A lone histidine sits near the end of a helix in the target, a carrier domain-containing protein from Micromonospora sp. CB01531. Around it lie valines, a cysteine and several polar and charged side chains.

Target sequence: MFALVCQEICDALPYVEQGSIAGDISMRDLGANSLERMDVVVCSSHRLNIIVTADRLRDVDTIDGLVDVLWAAVQETA

The starting binder is an antibody Fv: VH: EVQLQQSGAELVRPGSSVKISCKGSGYNFNRHALNWVKQRPGQGLEWIGQIIPSFDLINYNGKFKGKATLTADKSSSTAYMQLSSLTSEDSAVYFCASEGKKGIPAMDFWGQGTSVTVSS VL: DIVLTQSPASLTVSLGQRATISCRASESLLYFGINFLHWYQQKPGQPPKLLIYRASNLASGIPARFSGSGSRTDFTLTINPVEADDVATYYCQQSLKKPYTFGGGTKLEIK

Numbering is sequential along each chain and follows no antibody scheme. Every structure here, and every gain, loss or lack of effect, is a computational estimate rather than a measurement. Each design is made from, and compared with, the best so far, called the template.

## Design 1: heavy-chain P105

With P to F at heavy-chain position 105, the modelled interface improves greatly. The starting antibody cannot be placed reliably on the target, so there are no old contacts to compare. The new ring, in CDR-H3, rests against target V42, C43 and H46, and probably supplies a hydrophobic anchor on the helix. This design becomes the template.

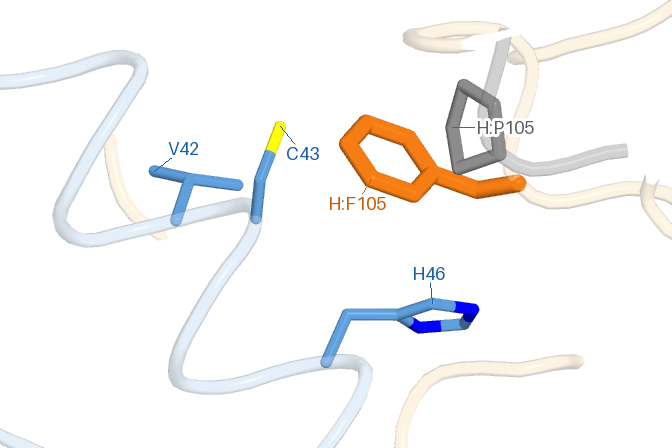
P to F at heavy-chain position 105, with the old side chain gray, the new one orange, and target V42, C43 and H46 blue. Throughout, dashed lines are the polar contacts of just the one model drawn; the description keeps to bonds found in a majority of the models.

## Design 2: heavy-chain F105

Changing F to W at heavy-chain position 105 is predicted to be harmful. Tryptophan covers the same target residues, but heavy-chain E99 loses a hydrogen bond to target H46. The larger indole may fit this patch less comfortably, and F105 stays.

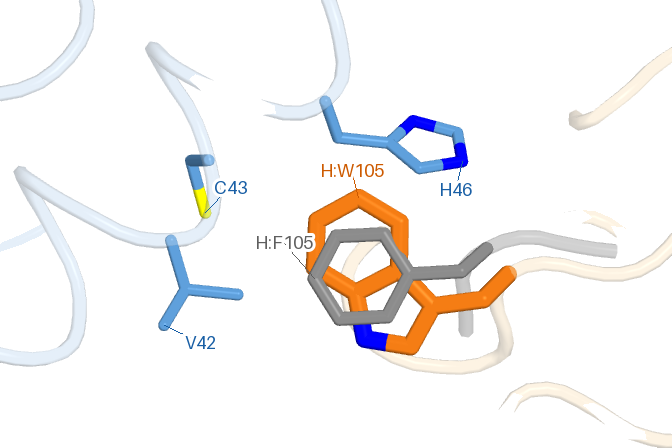
F to W at heavy-chain position 105, beside target V42, C43 and H46.

## Design 3: light-chain K98

The calculation favors K to R at light-chain position 98, in CDR-L3. Both residues hydrogen-bond to the backbone of target H46, lie against target N49 and make a backbone hydrogen bond with it. Arginine also packs against H46, perhaps helped by its flat guanidinium group.

The gain comes although heavy-chain E99 loses its bond to H46 and light-chain Y31 its packing against target V52. R98 joins the template.

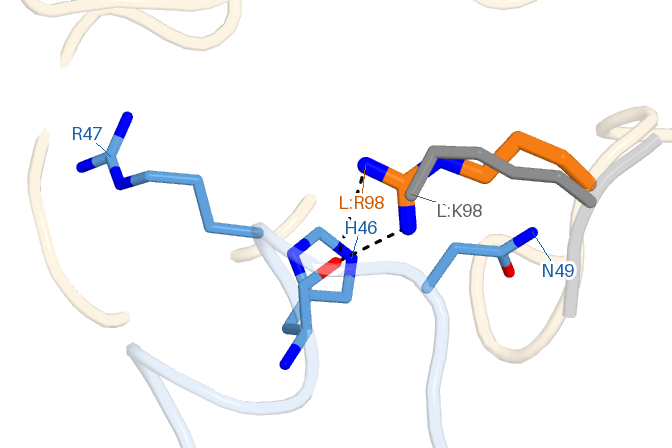
K to R at light-chain position 98, with target H46, R47 and N49.

## Design 4: heavy-chain F105

On mutating F to Q at heavy-chain position 105, the modelled interface deteriorates. Glutamine still meets target H46 but leaves V42 and C43. Heavy-chain R31 also loses its hydrogen bond to target Q7, and heavy-chain K102 its contacts with target D39 and C43. A polar amide seems a poor match for this largely nonpolar patch.

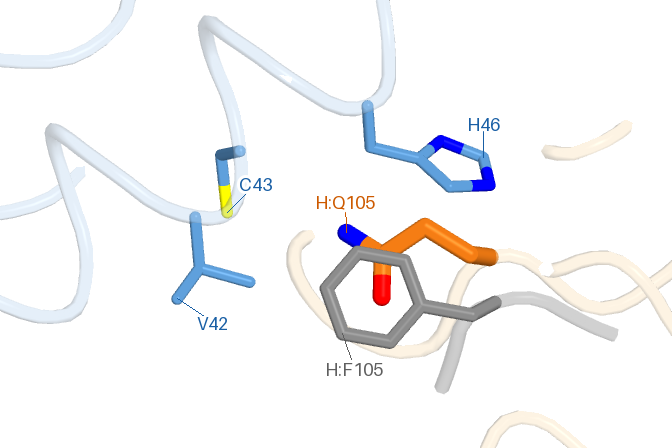
F to Q at heavy-chain position 105, near target V42, C43 and H46.

## Design 5: heavy-chain R31

The mutation R to Y at heavy-chain position 31, in CDR-H1, is predicted to be harmless but no real help. Tyrosine keeps the packing against target Q7 and the backbone hydrogen bond with R47, while giving up the hydrogen bond to Q7 and the salt bridge with D11. Such polar pairs may be worth little when water competes for them. The template retains R31.

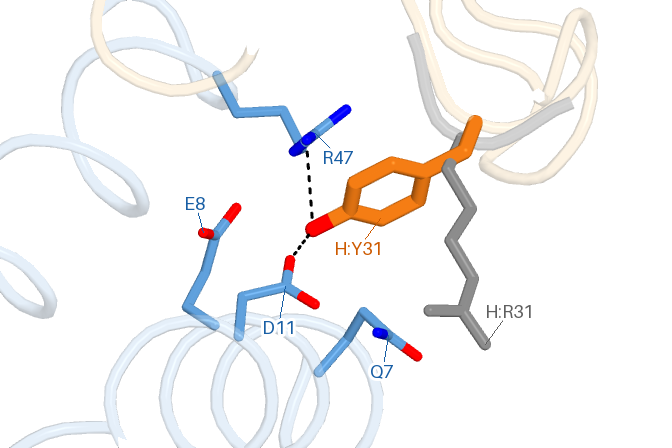
R to Y at heavy-chain position 31, with target Q7, E8, D11 and R47.

## Design 6: light-chain Y100

In CDR-L3, Y to F at light-chain position 100 is disfavored by the calculation. Tyrosine only grazes target H46, whereas phenylalanine packs against H46 and N49, and the heavy chain gains contacts with target A3, N49 and the R47 backbone.

However, target H46 loses its packing with light-chain F36 and its hydrogen bond from light-chain R98, and heavy-chain F55 leaves target R47. Removing one hydroxyl appears to rearrange the interface, costing more than it adds.

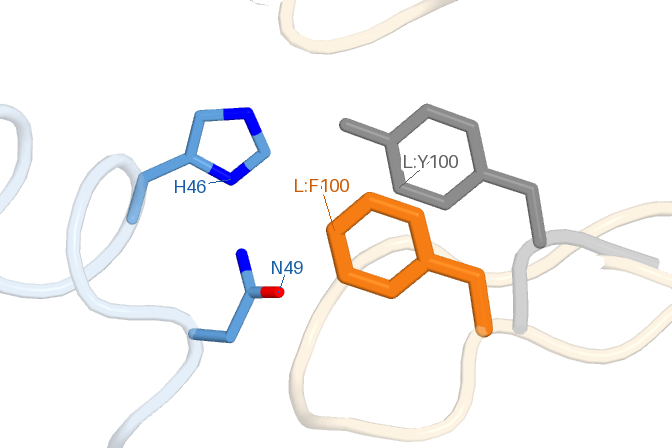
Y to F at light-chain position 100, beside target H46 and N49.

## Design 7: light-chain F36

The modelled interface deteriorates with F to L at light-chain position 36, in CDR-L1. The ring lies against target H46, which leucine hardly reaches. Light-chain Y31 gains contact with target V42, but light-chain R98 loses its backbone hydrogen bond with N49. A flat aromatic face probably suits the histidine better than a shorter, branched side chain.

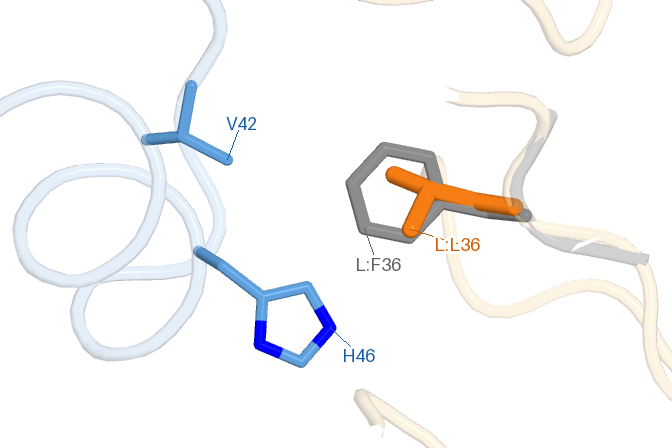
F to L at light-chain position 36, near target V42 and H46.

## Design 8: light-chain R98

Mutating R to Y at light-chain position 98 is predicted to be very harmful. Tyrosine preserves the contacts with target N49, but neither packs against H46 nor bonds to its backbone. The bond from heavy-chain E99 to H46 returns without rescuing the design. Arginine's ability to donate a hydrogen bond from the end of a long, flexible chain probably matters here.

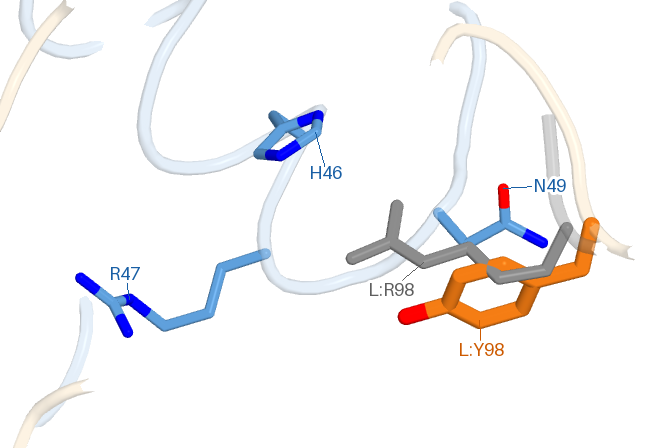
R to Y at light-chain position 98, with target H46, R47 and N49.

## Design 9: light-chain R98

The calculation disfavors R to W at light-chain position 98. Like tyrosine, tryptophan holds target N49 and releases H46, while heavy-chain E99 regains its bond. In addition, heavy-chain F55 comes away from target R47, and light-chain F36 from H46. Neither aromatic reproduces the bond to the H46 backbone that lysine and arginine make, though the contacts do not explain why tyrosine fares worse.

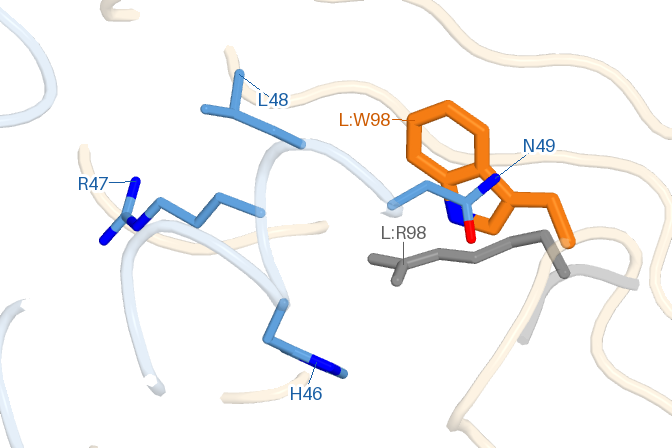
R to W at light-chain position 98, with target H46, R47, L48 and N49.

## Design 10: light-chain F32

In CDR-L1, F to N at light-chain position 32 is predicted to be harmful. Phenylalanine spreads across target M38, V41, V42, V52 and A54, while asparagine reaches only M38 and V42. Light-chain Y31 picks up packing against V52, but heavy-chain R31 loses its salt bridge and light-chain R98 its packing against target H46. A small polar residue likely leaves too much of this hydrophobic surface uncovered.

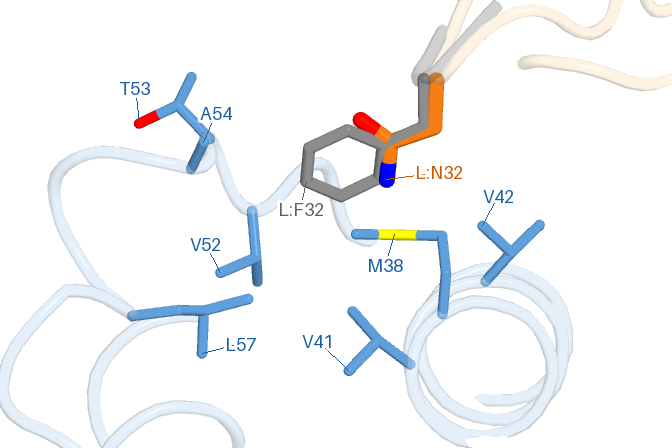
F to N at light-chain position 32, amid target M38, V41, V42, V52 and A54.

## Design 11: light-chain Y31

With Y to T at light-chain position 31, the modelled interface deteriorates sharply. This CDR-L1 tyrosine lies against target S45 and I51, and hydrogen-bonds to S45 and the backbone of V52. Threonine merely brushes I51. It also carries a hydroxyl, but presumably too close to its own backbone to reach the same partners.

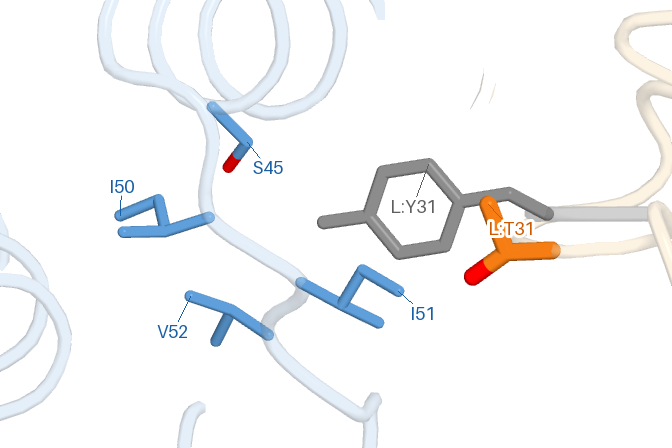
Y to T at light-chain position 31, beside target S45, I50, I51 and V52.

## Design 12: light-chain L96

The calculation is about neutral toward L to K at light-chain position 96, in CDR-L3. Either side chain packs against target I51, suggesting that the hydrocarbon stem of lysine can stand in for leucine. Heavy-chain K102 loses contact with target C43 at no evident cost. The template keeps L96.

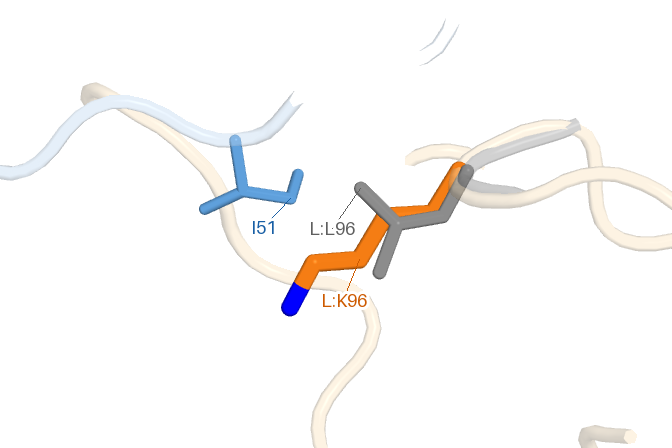
L to K at light-chain position 96, next to target I51.

## Design 13: heavy-chain E99

Changing E to R at heavy-chain position 99, in CDR-H3, is strongly disfavored by the calculation. Glutamate has only a glancing contact with target H46, but arginine puts positive charge near target R47. Heavy-chain R31 now also sits close to that charge, and light-chain R98 stops packing against H46. Repulsion is the likely cause: a position with little direct contact can still matter electrostatically.

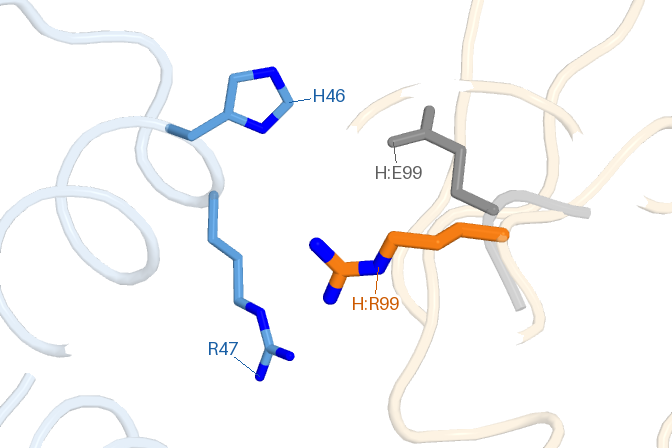
E to R at heavy-chain position 99, with target H46 and R47.

## Design 14: heavy-chain I52

The mutation I to F at heavy-chain position 52, in CDR-H2, is predicted to be harmful. Both residues rest against target R47. Elsewhere, heavy-chain K102 gains a salt bridge with target E8, and heavy-chain R31 loses its hydrogen bond to Q7. This exchange does not clearly explain the result.

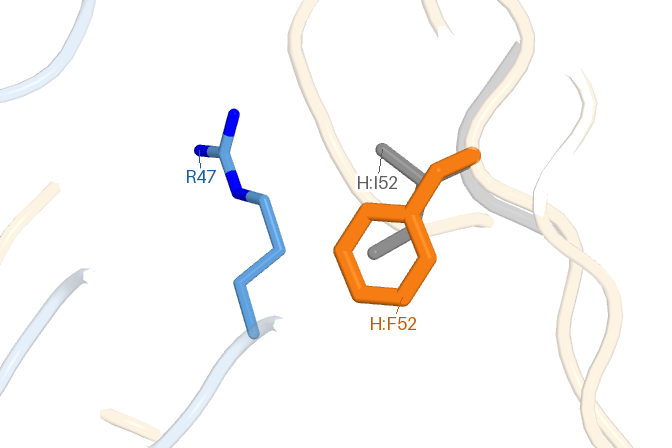
I to F at heavy-chain position 52, next to target R47.

## Design 15: heavy-chain K102

With K to R at heavy-chain position 102, in CDR-H3, the modelled interface improves. Lysine packs against target D11 and C43 and forms a salt bridge with D39. Arginine keeps all this and adds a salt bridge with target E8, a hydrogen bond to its backbone and packing against A12. Heavy-chain L57 also gains contact with target R47.

Guanidinium can donate hydrogen bonds in several directions, which plausibly lets it span acidic residues on neighboring helices. R102 enters the template.

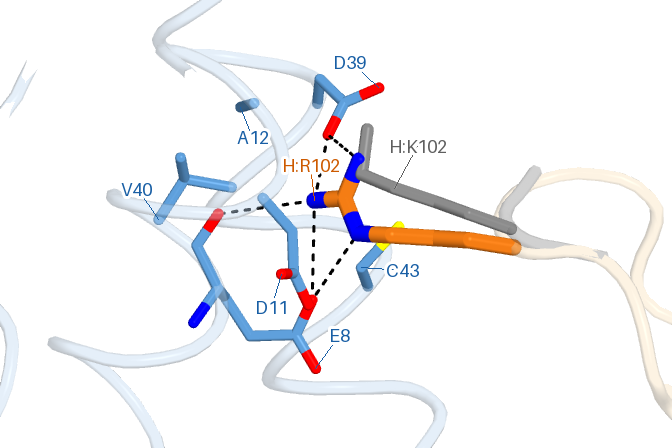
K to R at heavy-chain position 102, among target E8, D11, A12, D39 and C43.

## Design 16: light-chain Y100

The calculation disfavors Y to G at light-chain position 100. Tyrosine's faint touch on target H46 gives way to no lasting contact. Light-chain F36 and R98 stop packing against H46, and heavy-chain L57 leaves target R47, although heavy-chain E99 regains its bond to H46 and light-chain Y31 its packing against V52. Since phenylalanine at this position also disturbs F36 and R98, Y100 may act by positioning its neighbors.

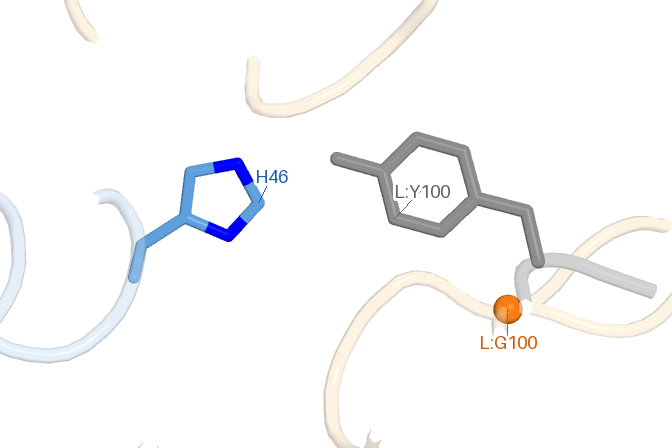
Y to G at light-chain position 100, near target H46.

## What the target wants

The best overall is design 15, which carries P to F at heavy-chain position 105, K to R at light-chain position 98 and K to R at heavy-chain position 102. Its modelled interface is greatly improved over the start and is predicted with confidence.

Final sequence: VH: EVQLQQSGAELVRPGSSVKISCKGSGYNFNRHALNWVKQRPGQGLEWIGQIIPSFDLINYNGKFKGKATLTADKSSSTAYMQLSSLTSEDSAVYFCASEGKRGIFAMDFWGQGTSVTVSS VL: DIVLTQSPASLTVSLGQRATISCRASESLLYFGINFLHWYQQKPGQPPKLLIYRASNLASGIPARFSGSGSRTDFTLTINPVEADDVATYYCQQSLKRPYTFGGGTKLEIK

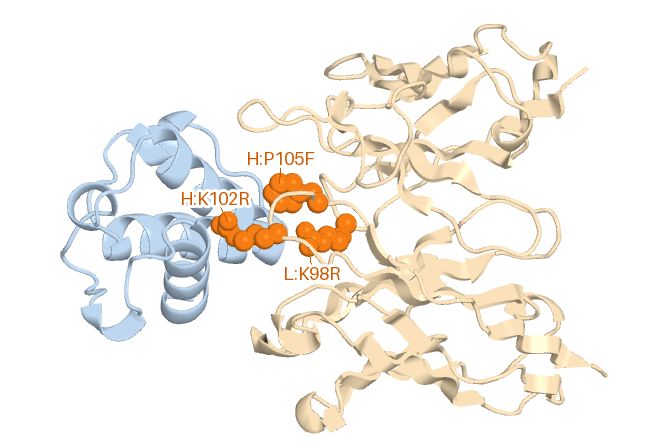
The final complex, with the target pale blue, the binder pale orange and the side chains that differ from the start as orange spheres.

The predictions favor a binder that surrounds target H46. That means phenylalanine at heavy-chain position 105, also covering target V42 and C43, another phenylalanine at light-chain position 36, and arginine at light-chain position 98 to reach the histidine's backbone. Light-chain Y100 appears to support this arrangement.

Alongside, they favor light-chain F32 on the hydrophobic patch around target M38 and V41, light-chain Y31 reaching target S45 and V52, and heavy-chain R102 bridging target E8 and D39. Heavy-chain F55 and L57 cover target R47 in the model, though neither is varied. Heavy-chain position 31 and light-chain position 96 each tolerate the one substitution tried.

The predictions disfavor positive charge at heavy-chain position 99, tryptophan or glutamine at heavy-chain position 105, phenylalanine at heavy-chain position 52, aromatics at light-chain position 98, and smaller side chains in place of light-chain Y31, F32, F36 or Y100.